Engineer: The surface this nanobody covers is a patch of helices and adjoining loops on the ribonuclease P protein component of a Syntrophomonadaceae bacterium.

The target sequence is: MLNDRKNLRIRKTQQYNNIYQNGRKLTSQCVIFFVLKNNLTINRYGIVASKKVGNAVVRNKAKRRIKSIIAEIDPRLKKGYDIVLVCRPLIGKVSYDQLKKDFSAAVRKIGIC

The starting nanobody is: QVQLQESGGGLVQAGGSLRLSCAASGRISSIQIMGWYRQAPGKERELVATIDDDGIALYADSVRGRFTIARDNAKNTVYLQMNSLNPEDTAVYYCNADVQLRGSSRTGEYWGQGTQVTVSS

Computed backbone of the complex, before any changes:
Amino acid sequence: MLNDRKNLRIRKTQQYNNIYQNGRKLTSQCVIFFVLKNNLTINRYGIVASKKVGNAVVRNKAKRRIKSIIAEIDPRLKKGYDIVLVCRPLIGKVSYDQLKKDFSAAVRKIGIC
Amino acid sequence: QVQLQESGGGLVQAGGSLRLSCAASGRISSIQIMGWYRQAPGKERELVATIDDDGIALYADSVRGRFTIARDNAKNTVYLQMNSLNPEDTAVYYCNADVQLRGSSRTGEYWGQGTQVTVSS
């Protein structure tokens, strides 16, 4: 779902920079959220994993797990937001279910669900 | 500047229980995450459990359902209740915390000295 729809992705550097500067920030144990309203009827997502998370295999796994969580929860989210998700090192040390627990709690705290 | 004081380790029979405590002291403004890691001889240190300042707890799969992490924010203390212990839980258990010092905008990571837990068959 997320991989199949290009409109659901934040692609341009300018979009990322705008969200970092102007979005609401919330830090969970595994992920840092930056959330900014857009002028659309959909949410758009960007997922960032630096070398602090691990090697390429670890970083790609972290991104895949976040994409899976988004695909499950996006239908229940409020729409009209650009959301950048920056992975933290702990993400590589927890199971999928624990990542989902941390992610869901953060989504509720931000107030977009 | 920050000290993590662990207690509660010891020797216990398989099937038994222990409760670990870790108190943080020093120039603390806030503590974002507290948690427990463990290291058995010849193995890498591994996550056991973490808990944030909102009380969200995360667990390693090997301890889910048997261990419970809790924190007392007023005392800057984290607890690990360990039930249904087995010999594979034998390790040195280390307290870990992400602490924001007074006068700092950044957090730093701190570790305790470790407490031995030994589970006999």

What holds them together?

Analyst: All structures and outcomes here are computed, with no experimental measurement behind them. Numbering is sequential along each chain, not an antibody scheme. The binder's CDR2 supplies most contacts, reaching target loop residue Q29 and a helical stretch from Q98 to K109. Framework residues L47 and D61 meet target K93 and S95.

Engineer: With that as the current lead, do D54->L and L58->E in CDR2 make the association less stable?

Analyst: Yes, it is predicted to be far less stable. Binder D54 forms a salt bridge with target K109, while L58 rests against target Q29, Q98 and D102. The variant has no reliable pose. Losing the bridge or placing a carboxylate near D102 could each be responsible.

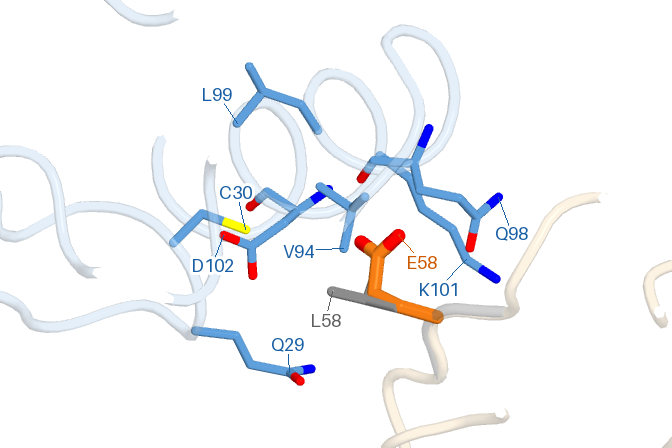
L58->E is overlaid on the earlier pose near target Q29, Q98 and D102, with the old side chain gray, the new one orange and target residues blue. Here and below, any dashes link polar atoms that lie close in one sampled model; a bond that most other predictions lack is treated as absent in the text.

Engineer: Up, down or flat: how does I33->P in CDR1 affect binding?

Analyst: Down, in the prediction. Isoleucine touches target Q29; proline also reaches T27 and S28 as the pose shifts. Packing is gained elsewhere, but binder T50 and A57 lose their hydrogen bonds to target Q29 and K101, and binder I56 leaves target A105. Those losses seem to outweigh the gains.

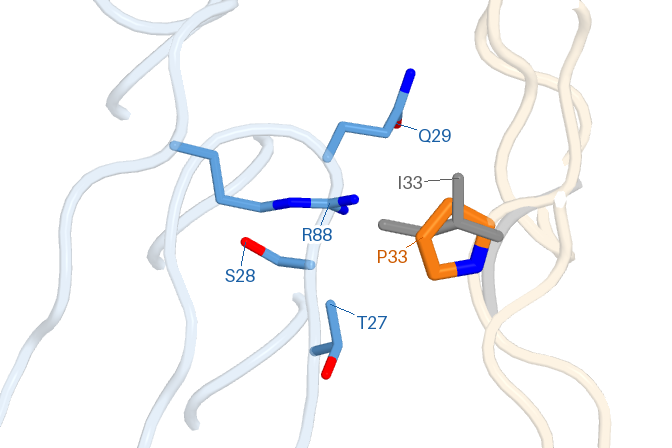
I33->P is shown by target T27, S28 and Q29, with the old binder overlaid on the new pose.

Engineer: Is D54->N with D98->S in CDR3 neutral for binding?

Analyst: No, it is computed to be very detrimental, and the binder cannot be placed with confidence. Binder D54 pairs with target K109, and binder D98 grazes target R88. Removing both acids probably costs attraction to those basic residues, though their shares cannot be separated.

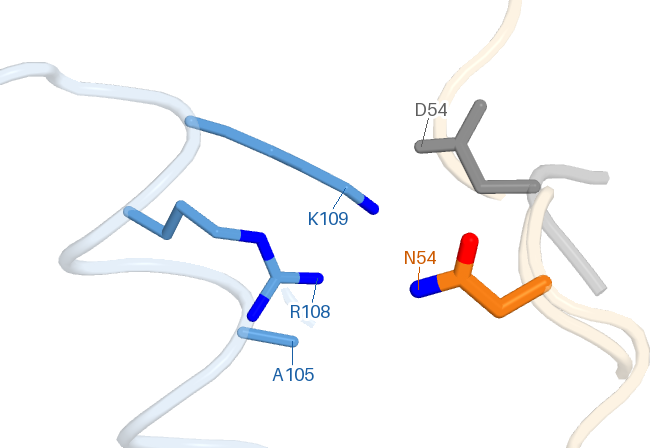
D54->N is shown with target A105, R108 and K109.

Engineer: Do I51->M and L58->S, both in CDR2, destabilize the association?

Analyst: Yes, greatly, according to the model. Binder I51 only brushes target Q29, whereas L58 lies between that residue and the helix. No dependable pose emerges. Small, polar serine may leave leucine's space unfilled, but methionine could contribute too.

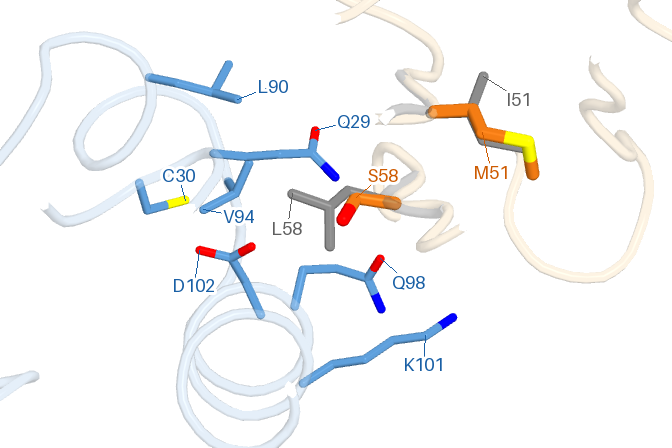
L58->S and I51->M are overlaid on the earlier pose near target Q29, Q98 and D102.

Engineer: Does binding go up, down or stay flat with D52->Y and L58->D in CDR2?

Analyst: Predicted binding goes far down. Binder D52 sits against target Q29, close to the like charge of target D102. This step removes that acid but puts another where leucine touches D102. Repulsion or tyrosine's bulk may be the trouble; there is no credible pose to check.

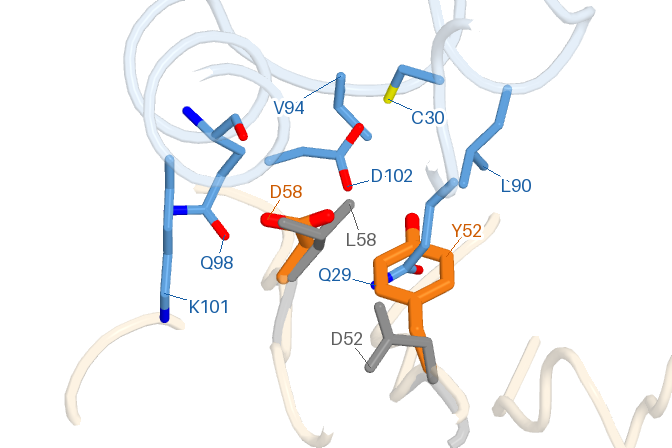
L58->D and D52->Y are overlaid on the earlier pose beside target Q29, K101 and D102.

Engineer: Is I33->L a neutral change?

Analyst: No, it is predicted to be strongly detrimental in this design. Isoleucine leans on target Q29, and with leucine the binder's placement becomes uncertain. The mutation only moves a side-chain branch, and the contacts don't explain so large an effect.

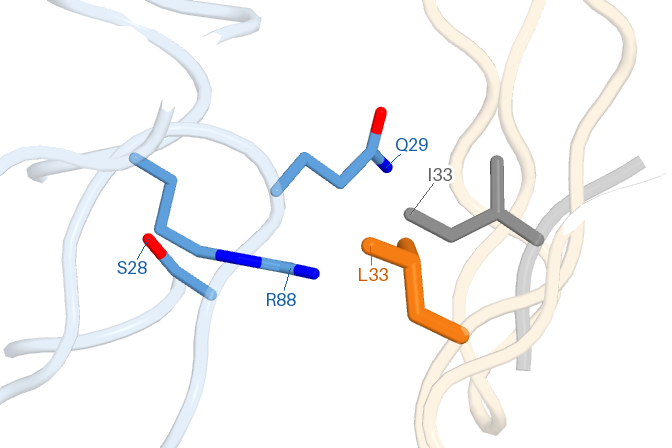
I33->L is shown with target S28, Q29 and R88.

Engineer: Does I33->L together with D98->Y make the complex less stable?

Analyst: Yes, the modelled complex is much less stable than the current lead, with no trustworthy pose. The original residues touch target Q29 and, faintly, R88. Leucine alone already does badly here, so this says little about tyrosine.

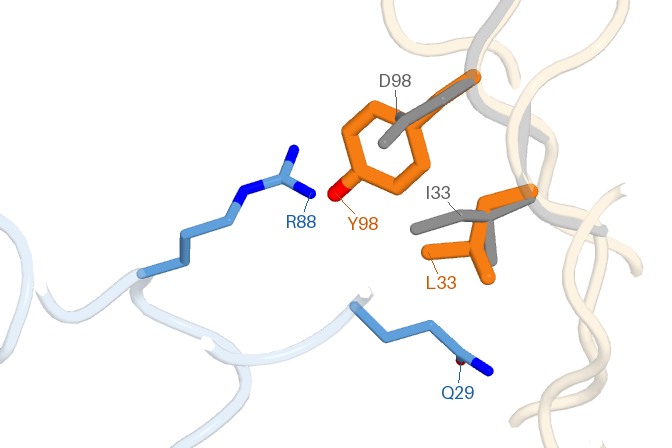
I33->L and D98->Y are overlaid on the earlier pose by target Q29 and R88.

Engineer: Up, down or flat for L58->W alone?

Analyst: Sharply down, as computed. Leucine contacts target Q29, Q98 and D102, while tryptophan contacts Q29 and L90 in a different pose. Both are hydrophobic, which suggests that shape matters and the large ring doesn't fit the original arrangement.

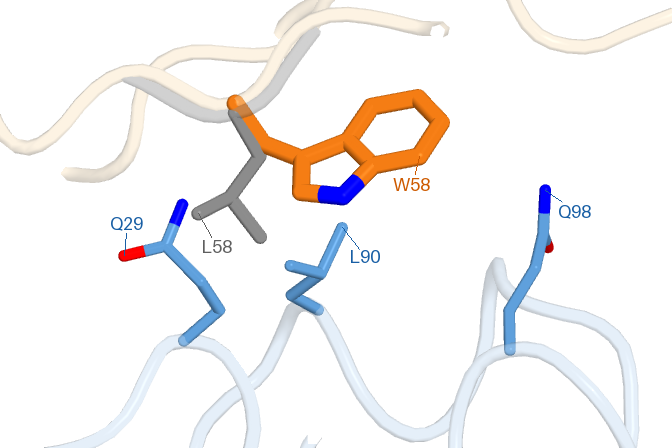
L58->W is shown with target Q29, L90 and Q98, with the old binder overlaid on the new pose.

Engineer: Are D52->S and A57->R in CDR2 neutral together?

Analyst: No, they are expected to harm binding badly. Binder D52 touches target Q29, and binder A57 makes a backbone hydrogen bond to target K101. The variant finds no clear pose. Serine may give up packing, or arginine may bring positive charge too near that lysine.

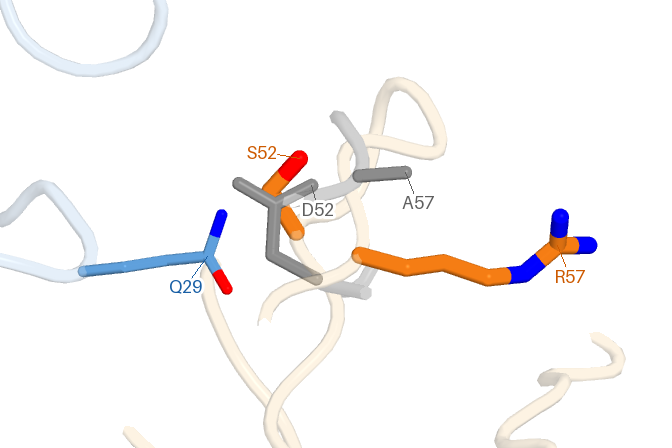
D52->S and A57->R are shown with target Q29.

Engineer: Do I33->V and, in CDR3, G108->Y weaken the association?

Analyst: No, predicted stability is about the same. Valine keeps target Q29 and adds S28, while binder position 108 has no steady contact either way. The pose shifts: binder Q32 and D98 reach target T27, and binder L58 trades target D102 for L90. Binder I56 loses target A105, and A57 its bond to target K101. The exchanges apparently balance, and the starting design remains the current lead.

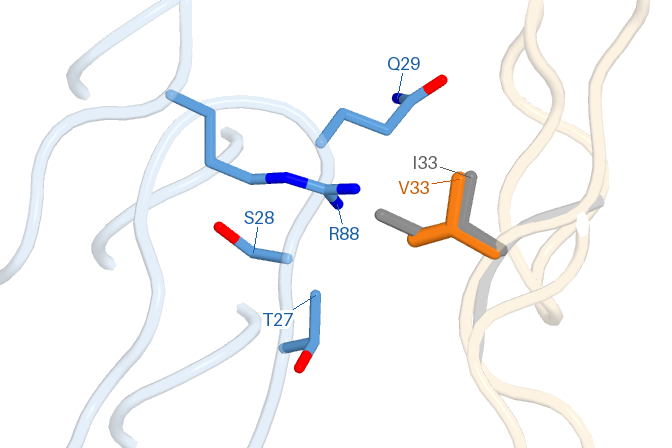
I33->V is shown by target T27, S28 and Q29, with the old binder overlaid on the new pose.

Engineer: Which way does binding move with D52->V and I56->T in CDR2?

Analyst: Far down, in the model. Binder D52 touches target Q29; binder I56 makes a backbone hydrogen bond to it and lies against target A105. No reliable pose remains. Threonine may suit alanine's methyl group less well, and valine removes a polar group beside Q29.

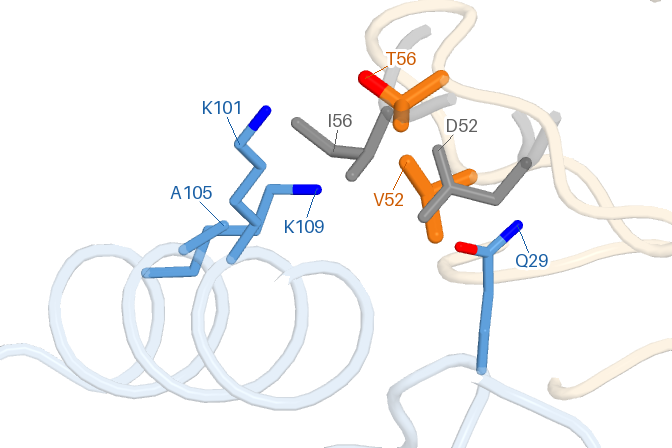
I56->T and D52->V are shown with target Q29, K101, A105 and K109.

Engineer: Is D98->E with T107->L, both in CDR3, neutral for binding?

Analyst: No, it is predicted to be beneficial, and this variant becomes the current lead. Where aspartate only grazes target R88, glutamate, one methylene longer, forms a salt bridge. Binder position 107 has no lasting target contact before or after. The bridge is a plausible explanation, but the step doesn't isolate it, and both mutations carry forward.

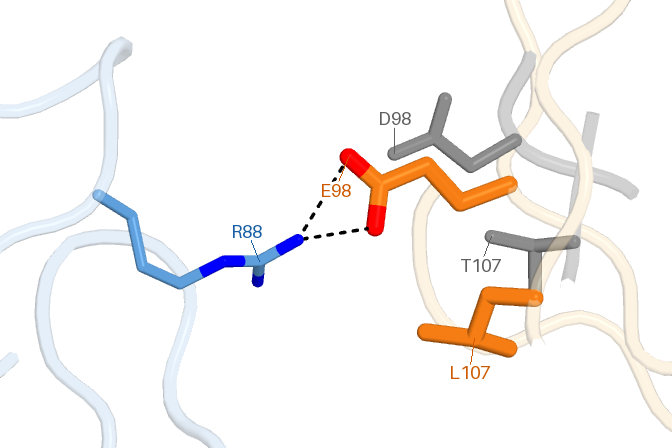
D98->E and T107->L are shown with target R88.

Engineer: On that design, do I51->V and L58->Y make the association less stable?

Analyst: Yes, far less stable by prediction, with no convincing pose. Binder I51 hardly meets target Q29, while L58 nestles against Q29, Q98 and D102. An ill-fitting ring would agree with the tryptophan result, although valine's part is unknown.

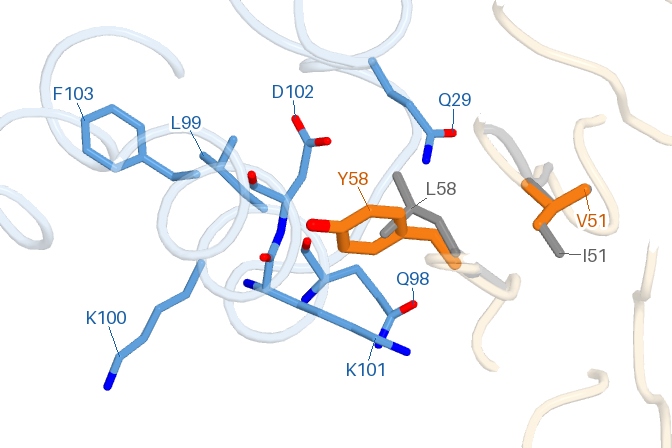
L58->Y and I51->V are overlaid on the earlier pose near target Q29, Q98, K101 and D102.

Engineer: Up, down or flat with I51->S and L58->K?

Analyst: Computed binding is steeply down, and the binder again cannot be placed reliably. Lysine replaces leucine's compact packing with a flexible, charged chain near target K101. Serine could also unsettle CDR2 from within, despite that position's minimal target contact.

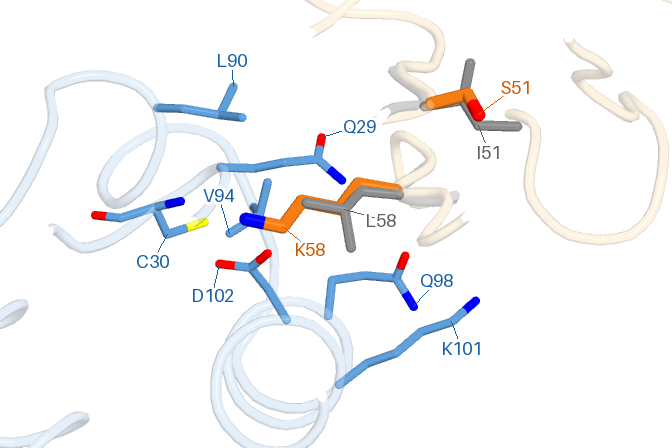
L58->K and I51->S are overlaid on the earlier pose near target Q29, Q98, K101 and D102.

Engineer: Is I33->L neutral when made on the current lead?

Analyst: No, here it is predicted to be beneficial, and it joins the current lead. Leucine touches target Q29 just as isoleucine does, so the contacts don't explain the gain. The same mutation does very badly in the starting design, which differs only at binder positions 98 and 107. Perhaps the bridge to target R88 steadies the pose enough to accommodate leucine.

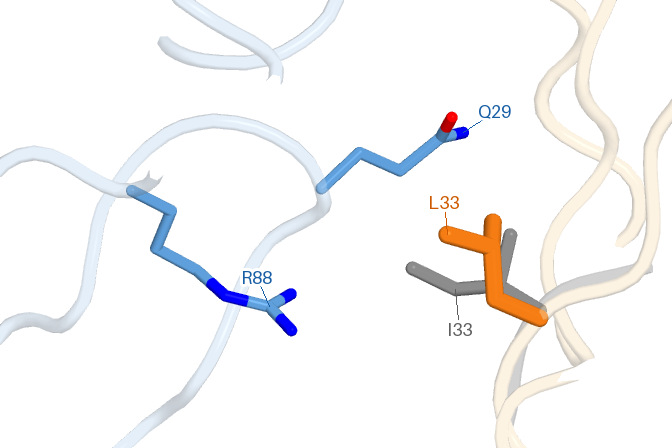
I33->L is shown with target Q29 and R88.

Engineer: Do R102->S and G108->S in CDR3 destabilize the complex?

Analyst: No, modelled stability is about the same. Neither binder position keeps a steady hold on the target, before or after, which probably explains the tolerance. The mutations are not kept.

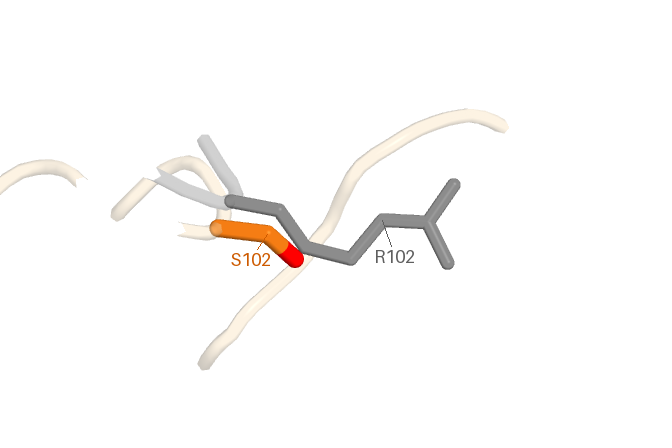
R102->S is shown with no target residue close enough to draw.

Engineer: Does I56->Q send binding up or down, or leave it flat?

Analyst: Far down, the prediction says. Isoleucine provides a backbone hydrogen bond to target Q29 and nonpolar contact with A105, and glutamine yields no dependable pose. Since glutamine could make the same backbone bond, the side chain's shape or hydrophobicity likely matters.

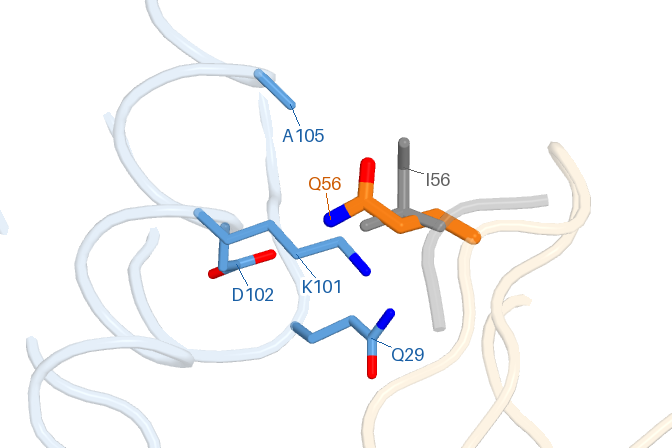
I56->Q is shown with target Q29, K101, D102 and A105.

Engineer: Is L33->F with E98->T a neutral step?

Analyst: No, it is computed to be highly detrimental, leaving the pose unresolved. Binder L33 touches target Q29, and binder E98 pairs with target R88. Phenylalanine may crowd the target loop, and threonine cannot form the salt bridge; either could matter.

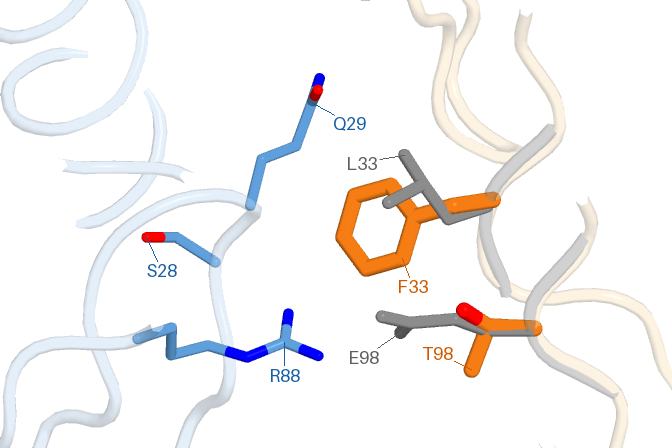
L33->F and E98->T are overlaid on the earlier pose by target S28, Q29 and R88.

Engineer: Do D54->N and Y59->R in CDR2 make the association less stable?

Analyst: Yes, predicted stability falls a long way. Asparagine still touches target K109, but a hydrogen bond replaces the salt bridge. Arginine keeps tyrosine's backbone bond to target Q98. The lost charge pair would fit the other poor results involving binder D54, though none isolates it.

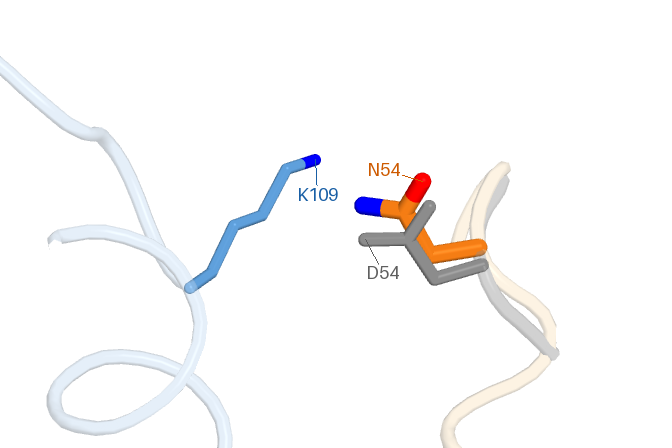
D54->N is shown with target K109.

Engineer: Which design comes out best overall?

Analyst: The one carrying I33->L, D98->E and T107->L. It is predicted to bind far better than the start, and its modelled interface is confident.

Its sequence is: QVQLQESGGGLVQAGGSLRLSCAASGRISSIQLMGWYRQAPGKERELVATIDDDGIALYADSVRGRFTIARDNAKNTVYLQMNSLNPEDTAVYYCNAEVQLRGSSRLGEYWGQGTQVTVSS

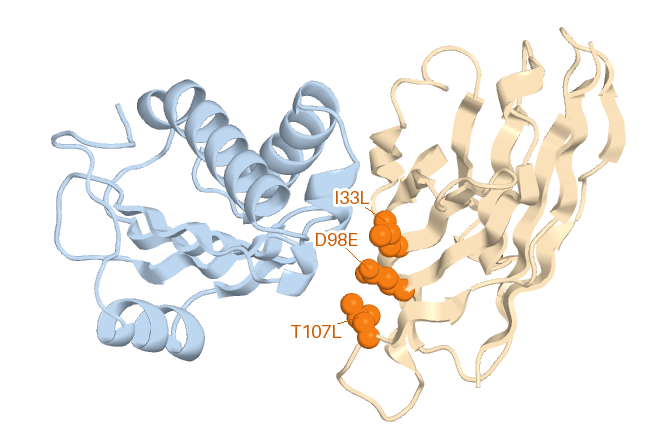
The whole final complex shows the target in pale blue and the binder in pale orange, with the side chains from I33->L, D98->E and T107->L as orange spheres.

Engineer: What does this target want from a binder?

Analyst: The predictions favor a CDR2 fitted closely against target Q29 and the neighboring helix. In the best design, binder T50 and D52 offer Q29 polar partners for hydrogen bonds, while binder I56, A57 and Y59 make backbone bonds to target Q29, K101 and Q98. Branched hydrophobic side chains supply packing: binder I56 on target A105, binder L58 between Q29 and the helix, and framework L47 on target L90 and K93. Binder D61 adds a hydrogen bond to target S95.

They also favor acids that reach the target's basic residues, with binder D54 facing K109 and binder E98 facing R88. Binder position 33 suits an aliphatic side chain, with leucine favored only once E98 and L107 are present.

The predictions argue against proline at binder position 33, glutamine at 56 and tryptophan at 58. Every other replacement tried at binder D52, D54, I56 or L58 also fares badly, though always alongside a second mutation. That includes removing D52's charge, despite its nearness to target D102. Binder positions 102 and 108 appear more tolerant, with no predicted gain from the changes tried.